Client: My target is nitrogen regulatory protein P-II: MKKIEAIIRPTKLDEVKEALNRIGVRGMTVTQVAGCGLQKGKKGFYRGSEYTIDLLPKVKIEVVVADSLVDDLLKVITDQVRSGEIGDGKIFVSPIENVVRIRTGETGDGAL

My starting binder is a nanobody, numbered sequentially along its chain: EVQLVESGGGLVQAGGSLRLSCVASGITLSGRTVAWYRQPPGNERDWVATIMSRNTNYADSVKGRFTVSRDNAKNTLYLQMNSLEPEDTATYYCWDLKYNIWGQGTLVTVSS

Backbone model:
Amino acid sequence: MKKIEAIIRPTKLDEVKEALNRIGVRGMTVTQVAGCGLQKGKKGFYRGSEYTIDLLPKVKIEVVVADSLVDDLLKVITDQVRSGEIGDGKIFVSPIENVVRIRTGETGDGAL
Amino acid sequence: EVQLVESGGGLVQAGGSLRLSCVASGITLSGRTVAWYRQPPGNERDWVATIMSRNTNYADSVKGRFTVSRDNAKNTLYLQMNSLEPEDTATYYCWDLKYNIWGQGTLVTVSS
């Protein structure tokens, strides 16, 4: 099992949600976040001090999937969000040891 | 210019079989996420099946009866429909996820 964390533009959320439904991904968690990446230097002044500020609104989508679906999931998300421009986001893939469906007590891939 | 063209529809008796084809031009289908939808007369389009690079997924109403496949040499997506029922009567469309492009559809009529 793998956890997929996609940090994307908020304007792409609906497209990604629909695409995931069409490939059979049933559950996801969405969190509003702030992030920065390749920043263009931009001078700002706060109480007379010069510094650079560049945090932008993003959304984080989290899903856990069986190993066999990971490659297709990454391609689906990438196809929906890629523009080629700075700020397209990143996808993190991490191993998950186990999942428990609280309602039924099912564990592992059966609980996904 | 990307085009999807469905064919293979027609009139078939209940219990029969039919194979639909979707020929792509302007894109290569290999490795893409592509789907079949159907629109019963007077109703909205319903999802039928999706083929991804490594995985397939089916609507509950067609599992065990329909099989989606792809022939990369012919750049063609197939839908093999077995054990057809009158409720399967619809116009069938193929759809490309990345470009959000539909074919013109092919009509399947299942008589009792």
């Amino acid at each position: 099992m793998k956890k997929i964390e996609a940090i994307i533009r908020p304007t792409k959320l609906d497209e990604v949600k629909e695409a995931l439904n069409r490939i059979g991904v049933r559950g996801m968690t969405v969190t509003q976040v702030a992030g920065c990446g390749l920043q263009k230097g931009k001078k700002g002044f706060y109480r007379g001090s010069e510094y650079t500020i560049d945090l932008l609104p993003k959304v984080k989508i989290e899903v856990v999937v069986a190993d066999s679906l990971v490659d297709d999931l990454l391609k689906v998300i990438t196809d929906q969000v890629r523009s080629g421009e700075i700020g397209d986001g990143k996808i993190f893939v991490s191993p998950i040891e186990n999942v428990v469906r609280i309602r039924t007590g099912e564990t592992g891939d059966g609980a996904l | 210019e990307v085009q999807l063209v469905e064919s293979g529809g027609g009139l078939v008796q209940a219990g029969g079989s039919l194979r639909l084809s979707c020929v792509a031009s302007g894109i290569t289908l290999s490795g893409r996420t592509v789907a079949w939808y159907r629109q019963p007369p007077g109703n909205e389009r319903d999802w039928v099946a999706t083929i991804m690079s490594r995985n397939t997924n089916y609507a509950d109403s067609v599992k065990g009866r329909f099989t989606v496949s792809r022939d990369n040499a012919k750049n063609t997506l197939y839908l093999q429909m077995n054990s057809l029922e009158p409720e399967d009567t619809a116009t069938y469309y193929c759809w490309d996820l990345k470009y959000n492009i539909w074919g013109q559809g092919t009509l399947v009529t299942v008589s009792s």

Where does it sit?

Consultant: All structures and binding effects here are computed, not measured in a laboratory. It sits against two helical stretches of the target, one carrying A19, R22 and I23, the other S68, L69, D71, D72, V76 and Q80. The binder's framework meets the target's R22, CDR2 lies around D72, and CDR3 reaches A19 and Q80. Each variant is compared with the parent, the best design so far.

Client: The binder's T33, in CDR1, rests against the target's V76. Its N55, in CDR2, touches L69 and hydrogen-bonds to D72 and the S68 backbone. Would T33A with N55S strengthen binding?

Consultant: Yes, greatly, by prediction, and this becomes the parent. A33 grazes the target's I23, while S55 gives up S68 but keeps L69 and D72. The binder's T50 shifts its hydrogen bond from the target's R22 backbone to I23's, Y37 bonds to the R22 backbone, and M52 reaches L73. Smaller side chains may let the surfaces settle together, though neither edit can be credited alone.

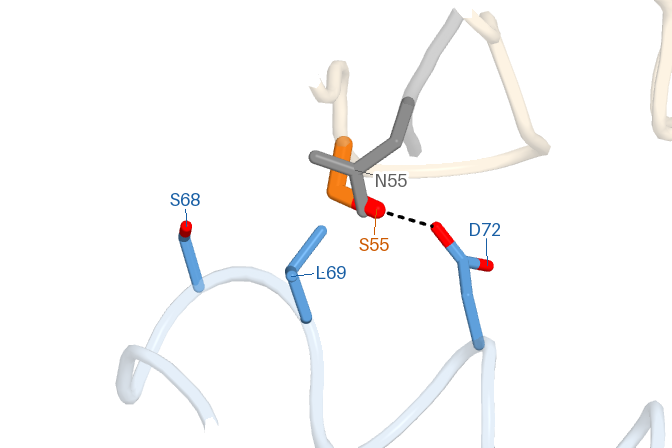
N55S beside the target's S68, L69 and D72, with the old side chain gray, the new one orange and target residues blue. Throughout, dashed lines are the polar contacts of just the one model drawn; only those that persist from model to model count as bonds in the text.

Client: The binder's S55 now holds the target's L69 and D72, and W95, in CDR3, leans on R22. Is the S55V, W95E variant stronger or weaker?

Consultant: Much weaker in prediction, with no reliable placement on the target. Valine lacks serine's hydroxyl, and glutamate, despite its complementary charge, lacks the broad ring that lay against the arginine. Either loss could be responsible.

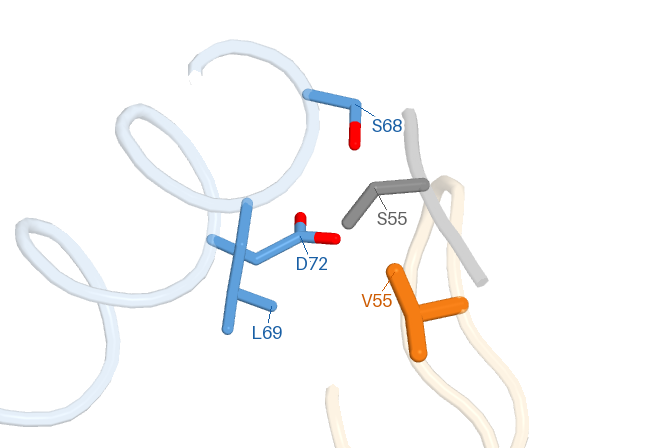
S55V with the target's S68, L69 and D72.

Client: The binder's S53, in CDR2, bonds through its backbone to the target's D72, which S55 also holds. Does S53N with S55T favour binding?

Consultant: It is predicted to disfavour it strongly, leaving the binding geometry uncertain. Both residues stay polar but grow, so the turn may have little spare room.

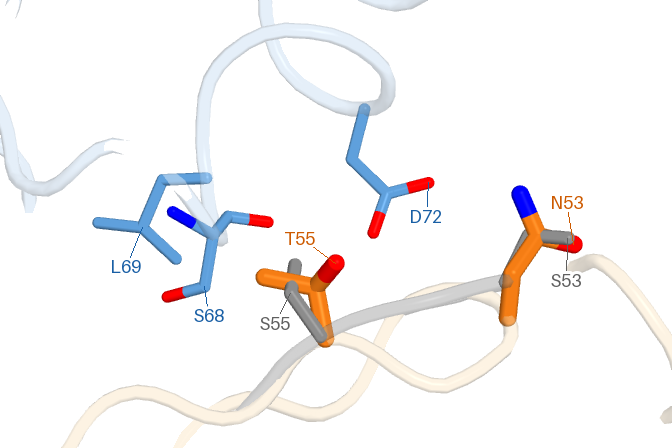
S55T and S53N, overlaid on the parent's pose, with the target's S68, L69 and D72.

Client: In CDR2, T50 touches the target's I23 and bonds to its backbone, while N57 bonds to the G24 backbone and touches L69. How would you class T50V with N57G: stronger, weaker or unchanged?

Consultant: Weaker, by a large predicted margin, and no dependable pose emerges. Both edits remove side-chain groups able to bond to the target's backbone, which may be the cost.

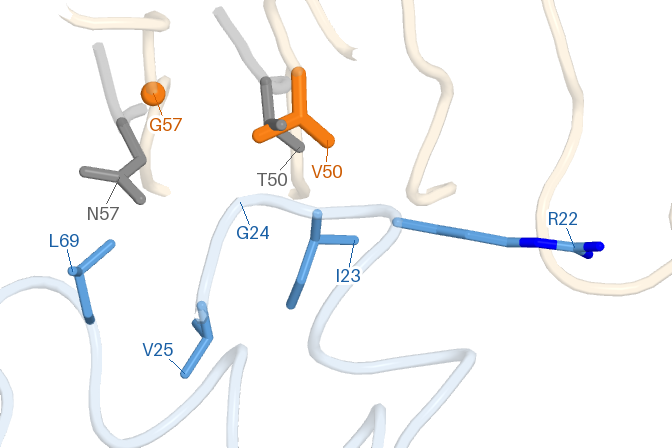
T50V and N57G with the target's R22, I23, G24, V25 and L69.

Client: The binder's L97, in CDR3, lies against the target's A19 and V76, and S53 has its backbone bond to D72. Would S53D with L97F tighten binding?

Consultant: No, it is expected to weaken sharply, with no credible docking. Aspartate could repel the target's D72, or phenylalanine could crowd the gap between the helices.

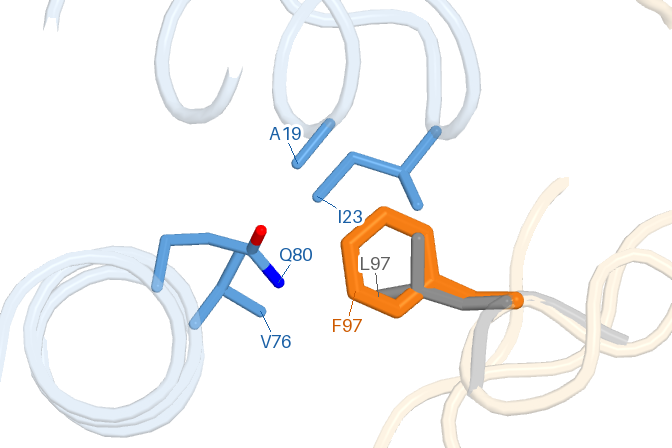
L97F, overlaid on the parent's pose, with the target's A19, I23, V76 and Q80.

Client: Take S55R alone, replacing the serine beside the target's L69 and D72. Stronger or weaker?

Consultant: Far weaker, as modelled, and the binder finds no definite position. Arginine might seem a good partner for aspartate, but it is probably too long for a spot that has accommodated serine and asparagine.

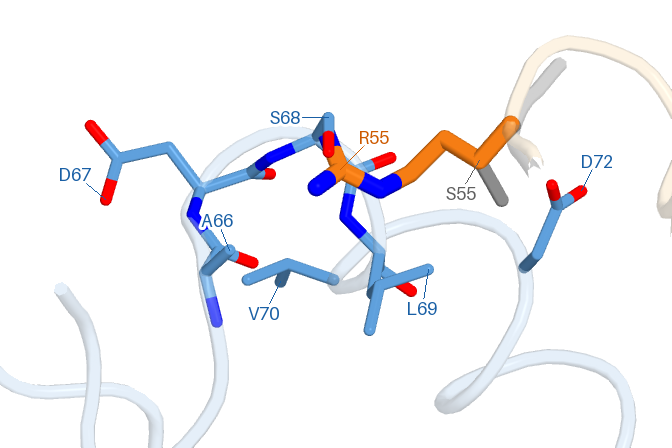
S55R, overlaid on the parent's pose, with the target's A66, D67, S68, L69, V70 and D72.

Client: The binder's A33 only grazes the target's I23. Does A33V help or hinder?

Consultant: It helps predicted binding and becomes the parent. V33 lightly touches both I23 and V76 of the target. Valine resembles the original threonine in shape but is wholly nonpolar, which plausibly suits these hydrophobic neighbours while filling more space than alanine.

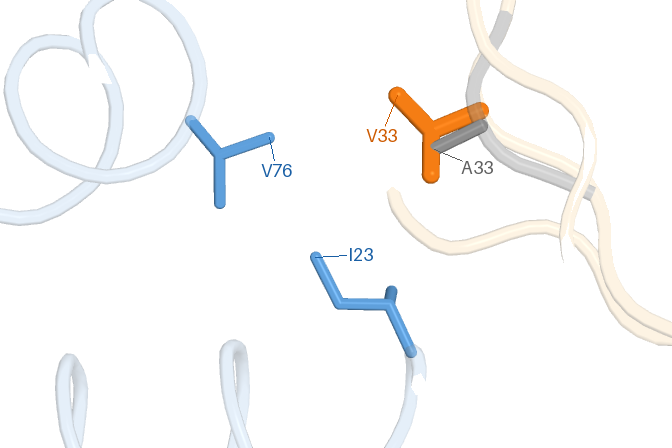
A33V with the target's I23 and V76.

Client: The binder's T50 bonds to the target's I23 backbone, and N100, in CDR3, hydrogen-bonds to R22. Where does T50I with N100D fall: stronger, weaker or unchanged?

Consultant: Much weaker by computation, without a trustworthy pose. Isoleucine cannot supply threonine's hydroxyl, and aspartate brings negative charge toward the target's E15 and E18. Their effects cannot be separated.

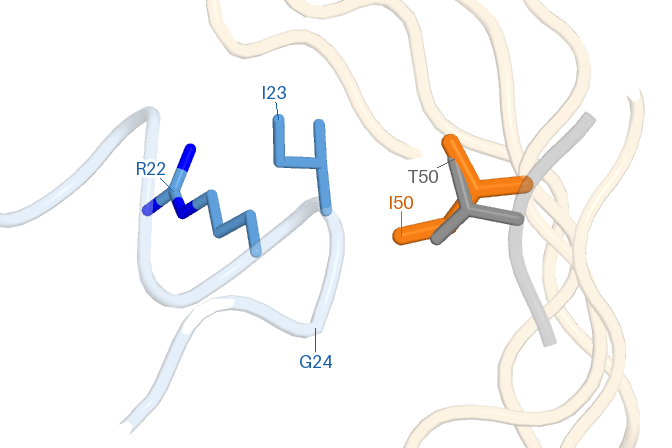
T50I with the target's R22, I23 and G24.

Client: The binder's N57 sits by the target's L69 and bonds to the G24 backbone. Would N57R make binding stronger?

Consultant: No, predicted binding falls steeply, and the arrangement of the complex is unresolved. A long, charged side chain probably fits poorly where a compact amide lay between leucine and backbone.

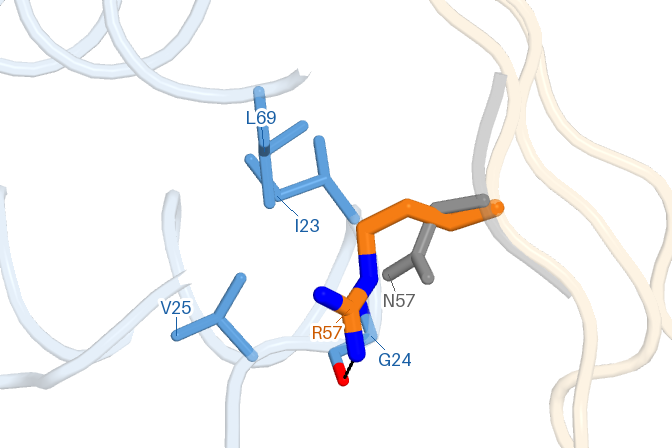
N57R with the target's I23, G24, V25 and L69.

Client: Next, S53A with N100R. The binder's S53 bonds through its backbone to the target's D72, and N100 bonds to R22. Stronger or weaker than the parent?

Consultant: Stronger, by prediction, so both edits carry forward. A53 only skims the target's D72. R100 forms a salt bridge with E18 and hydrogen bonds to Q80 and the E15 backbone. Arginine's reach and charge offer a likely explanation, although it is not tested apart from S53A.

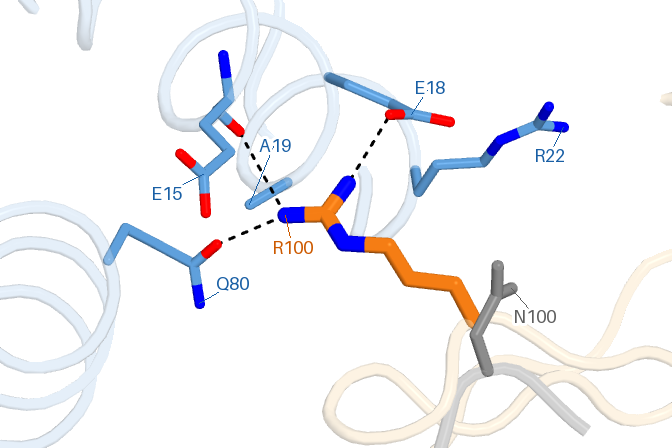
N100R with the target's E15, E18, A19, R22 and Q80.

Client: The binder's L97 contacts the target's A19 and V76, and R100 holds E15, E18 and Q80. Does L97W with R100N favour binding?

Consultant: It heavily disfavours it in the model. W97 touches the target's A19 and Q80 but leaves V76, and N100 just brushes R22. The binder's A53 and N57 gain hydrogen bonds, yet V33 loses the target's I23 and Y37 no longer lies against R22. The missing salt bridge and the bulky ring may both contribute.

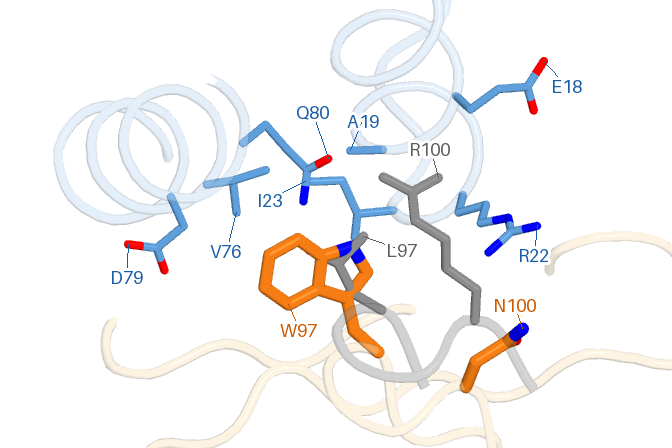
L97W and R100N with the target's E18, A19, R22, I23, V76, D79 and Q80.

Client: The binder's A35, in CDR1, lightly touches the target's R22, and S55 still meets L69 and D72. Is A35W with S55L stronger, weaker or unchanged?

Consultant: Far weaker is the prediction, with no convincing fit. Tryptophan may crowd the target's R22, while leucine adds bulk and removes the hydroxyl beside D72.

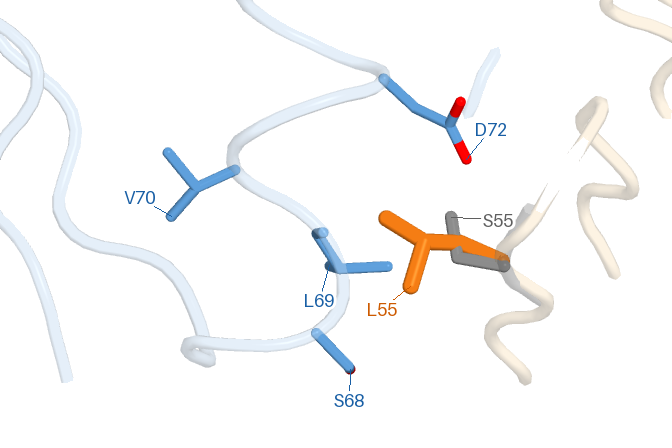
S55L, overlaid on the parent's pose, with the target's S68, L69, V70 and D72.

Client: In CDR2, R54 makes a salt bridge with the target's D71 and a backbone bond to D72. N57 now contacts L69. Would R54T with N57Q improve binding?

Consultant: No, it is computed to weaken greatly. T54 keeps the backbone bond and adds a hydrogen bond to the target's D72, and Q57 retains L69 while bonding to the I23 backbone. However, the D71 salt bridge disappears and the binder's S55 leaves L69. The new bonds apparently do not compensate.

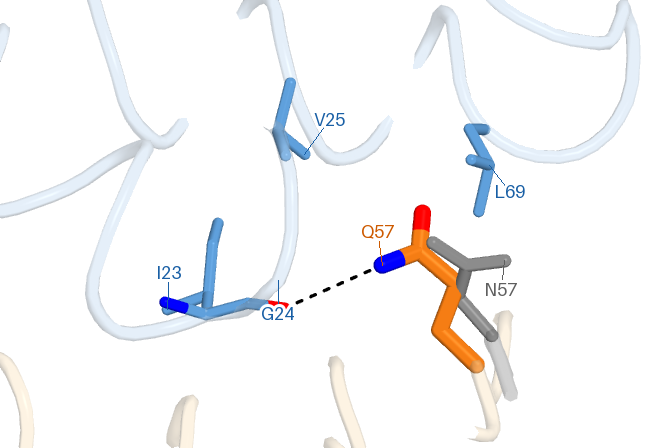
N57Q with the target's I23, G24, V25 and L69.

Client: The binder's A53 hardly touches the target's D72. Is the A53G variant stronger or weaker?

Consultant: Much weaker in prediction, with no settled pose. So faint a contact does not explain that. Glycine may loosen a turn that serine or alanine keeps in shape.

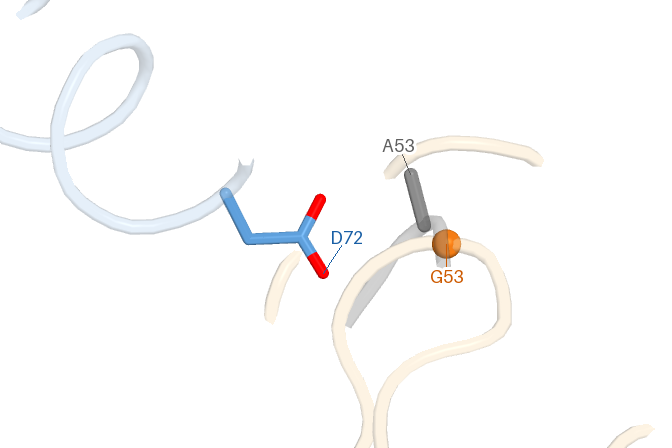
A53G, overlaid on the parent's pose, with the target's D72.

Client: The binder's N57 rests on the target's L69, and L97 on A19 and V76. Does N57G with L97V help or hinder?

Consultant: It hinders modelled binding severely. G57 has no lasting contact, and V97 touches the target's I23 instead of A19 and V76. The binder's V33 gains V76, but S55 loses L69. Shortening both side chains seems to leave these nonpolar patches poorly covered.

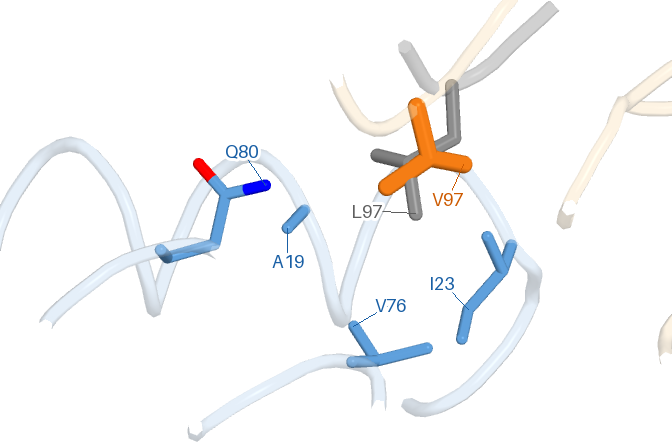
L97V with the target's A19, I23, V76 and Q80.

Client: The binder's T50 bonds to the target's I23 backbone, and W95 lies against R22. How do you class T50L with W95F?

Consultant: As a far weaker predicted binder, whose placement is unclear. Leucine gives up the hydroxyl, and phenylalanine offers a smaller ring. Either change might undermine the hold on the target's R22 and I23.

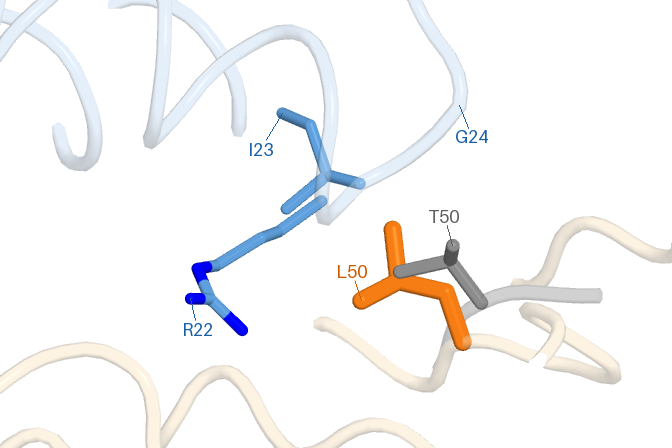
T50L with the target's R22, I23 and G24.

Client: Would L97T, replacing the leucine against the target's A19 and V76, strengthen binding?

Consultant: No, a large loss is predicted. T97 merely brushes the target's R22. The binder's T50 and N57 gain bonds to the target's backbone, but V33 loses I23, and Y37 loses its packing and backbone bond with R22. Threonine is probably too short and polar to span the two helices as leucine does.

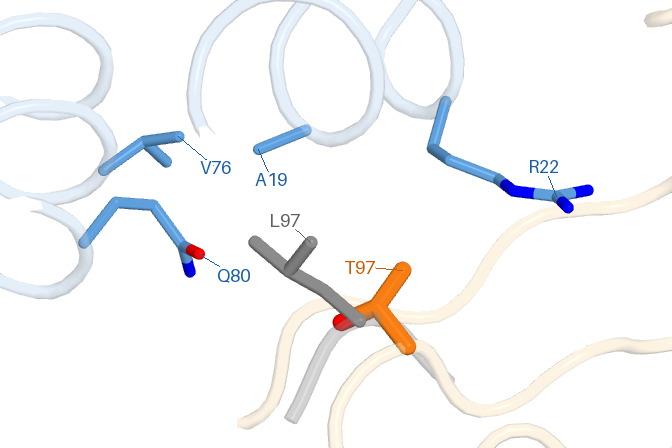
L97T with the target's A19, R22, V76 and Q80.

Client: Which design is best overall?

Consultant: The one carrying T33V, S53A, N55S and N100R. It is predicted to bind far better than the start, with a confidently modelled interface: EVQLVESGGGLVQAGGSLRLSCVASGITLSGRVVAWYRQPPGNERDWVATIMARSTNYADSVKGRFTVSRDNAKNTLYLQMNSLEPEDTATYYCWDLKYRIWGQGTLVTVSS

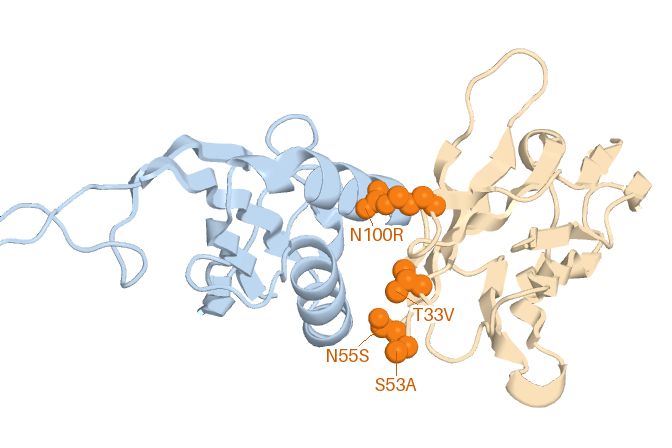
The whole final complex, with the target pale blue, the binder pale orange and side chains that differ from the start as orange spheres.

Client: What does this target want from a binder?

Consultant: The predictions favour moderately sized nonpolar side chains between the helices: the binder's V33 against the target's I23, L97 against A19 and V76, and M52 beside L73. The binder's aromatic Y37, W95 and W47 cover the target's R22, I23 and G24, with Y37 also bonding to R26.

Around the target's L69 and D72, they favour a compact CDR2, with alanine at binder position 53, serine at 55 and asparagine at 57. The binder's R54 and R100 supply positive charge to the target's D71 and E18, and T50 offers a hydroxyl to the I23 backbone. Those three, like W95, are only changed alongside other edits, so their individual importance is less certain.

The clearest things to avoid in the binder are arginine at 55 or 57, glycine at 53 and threonine at 97. Variants with nonpolar replacements at 50, or larger or smaller residues at 97, also fare poorly in prediction. Extra hydrogen bonds do not appear to make up for lost packing or a lost salt bridge.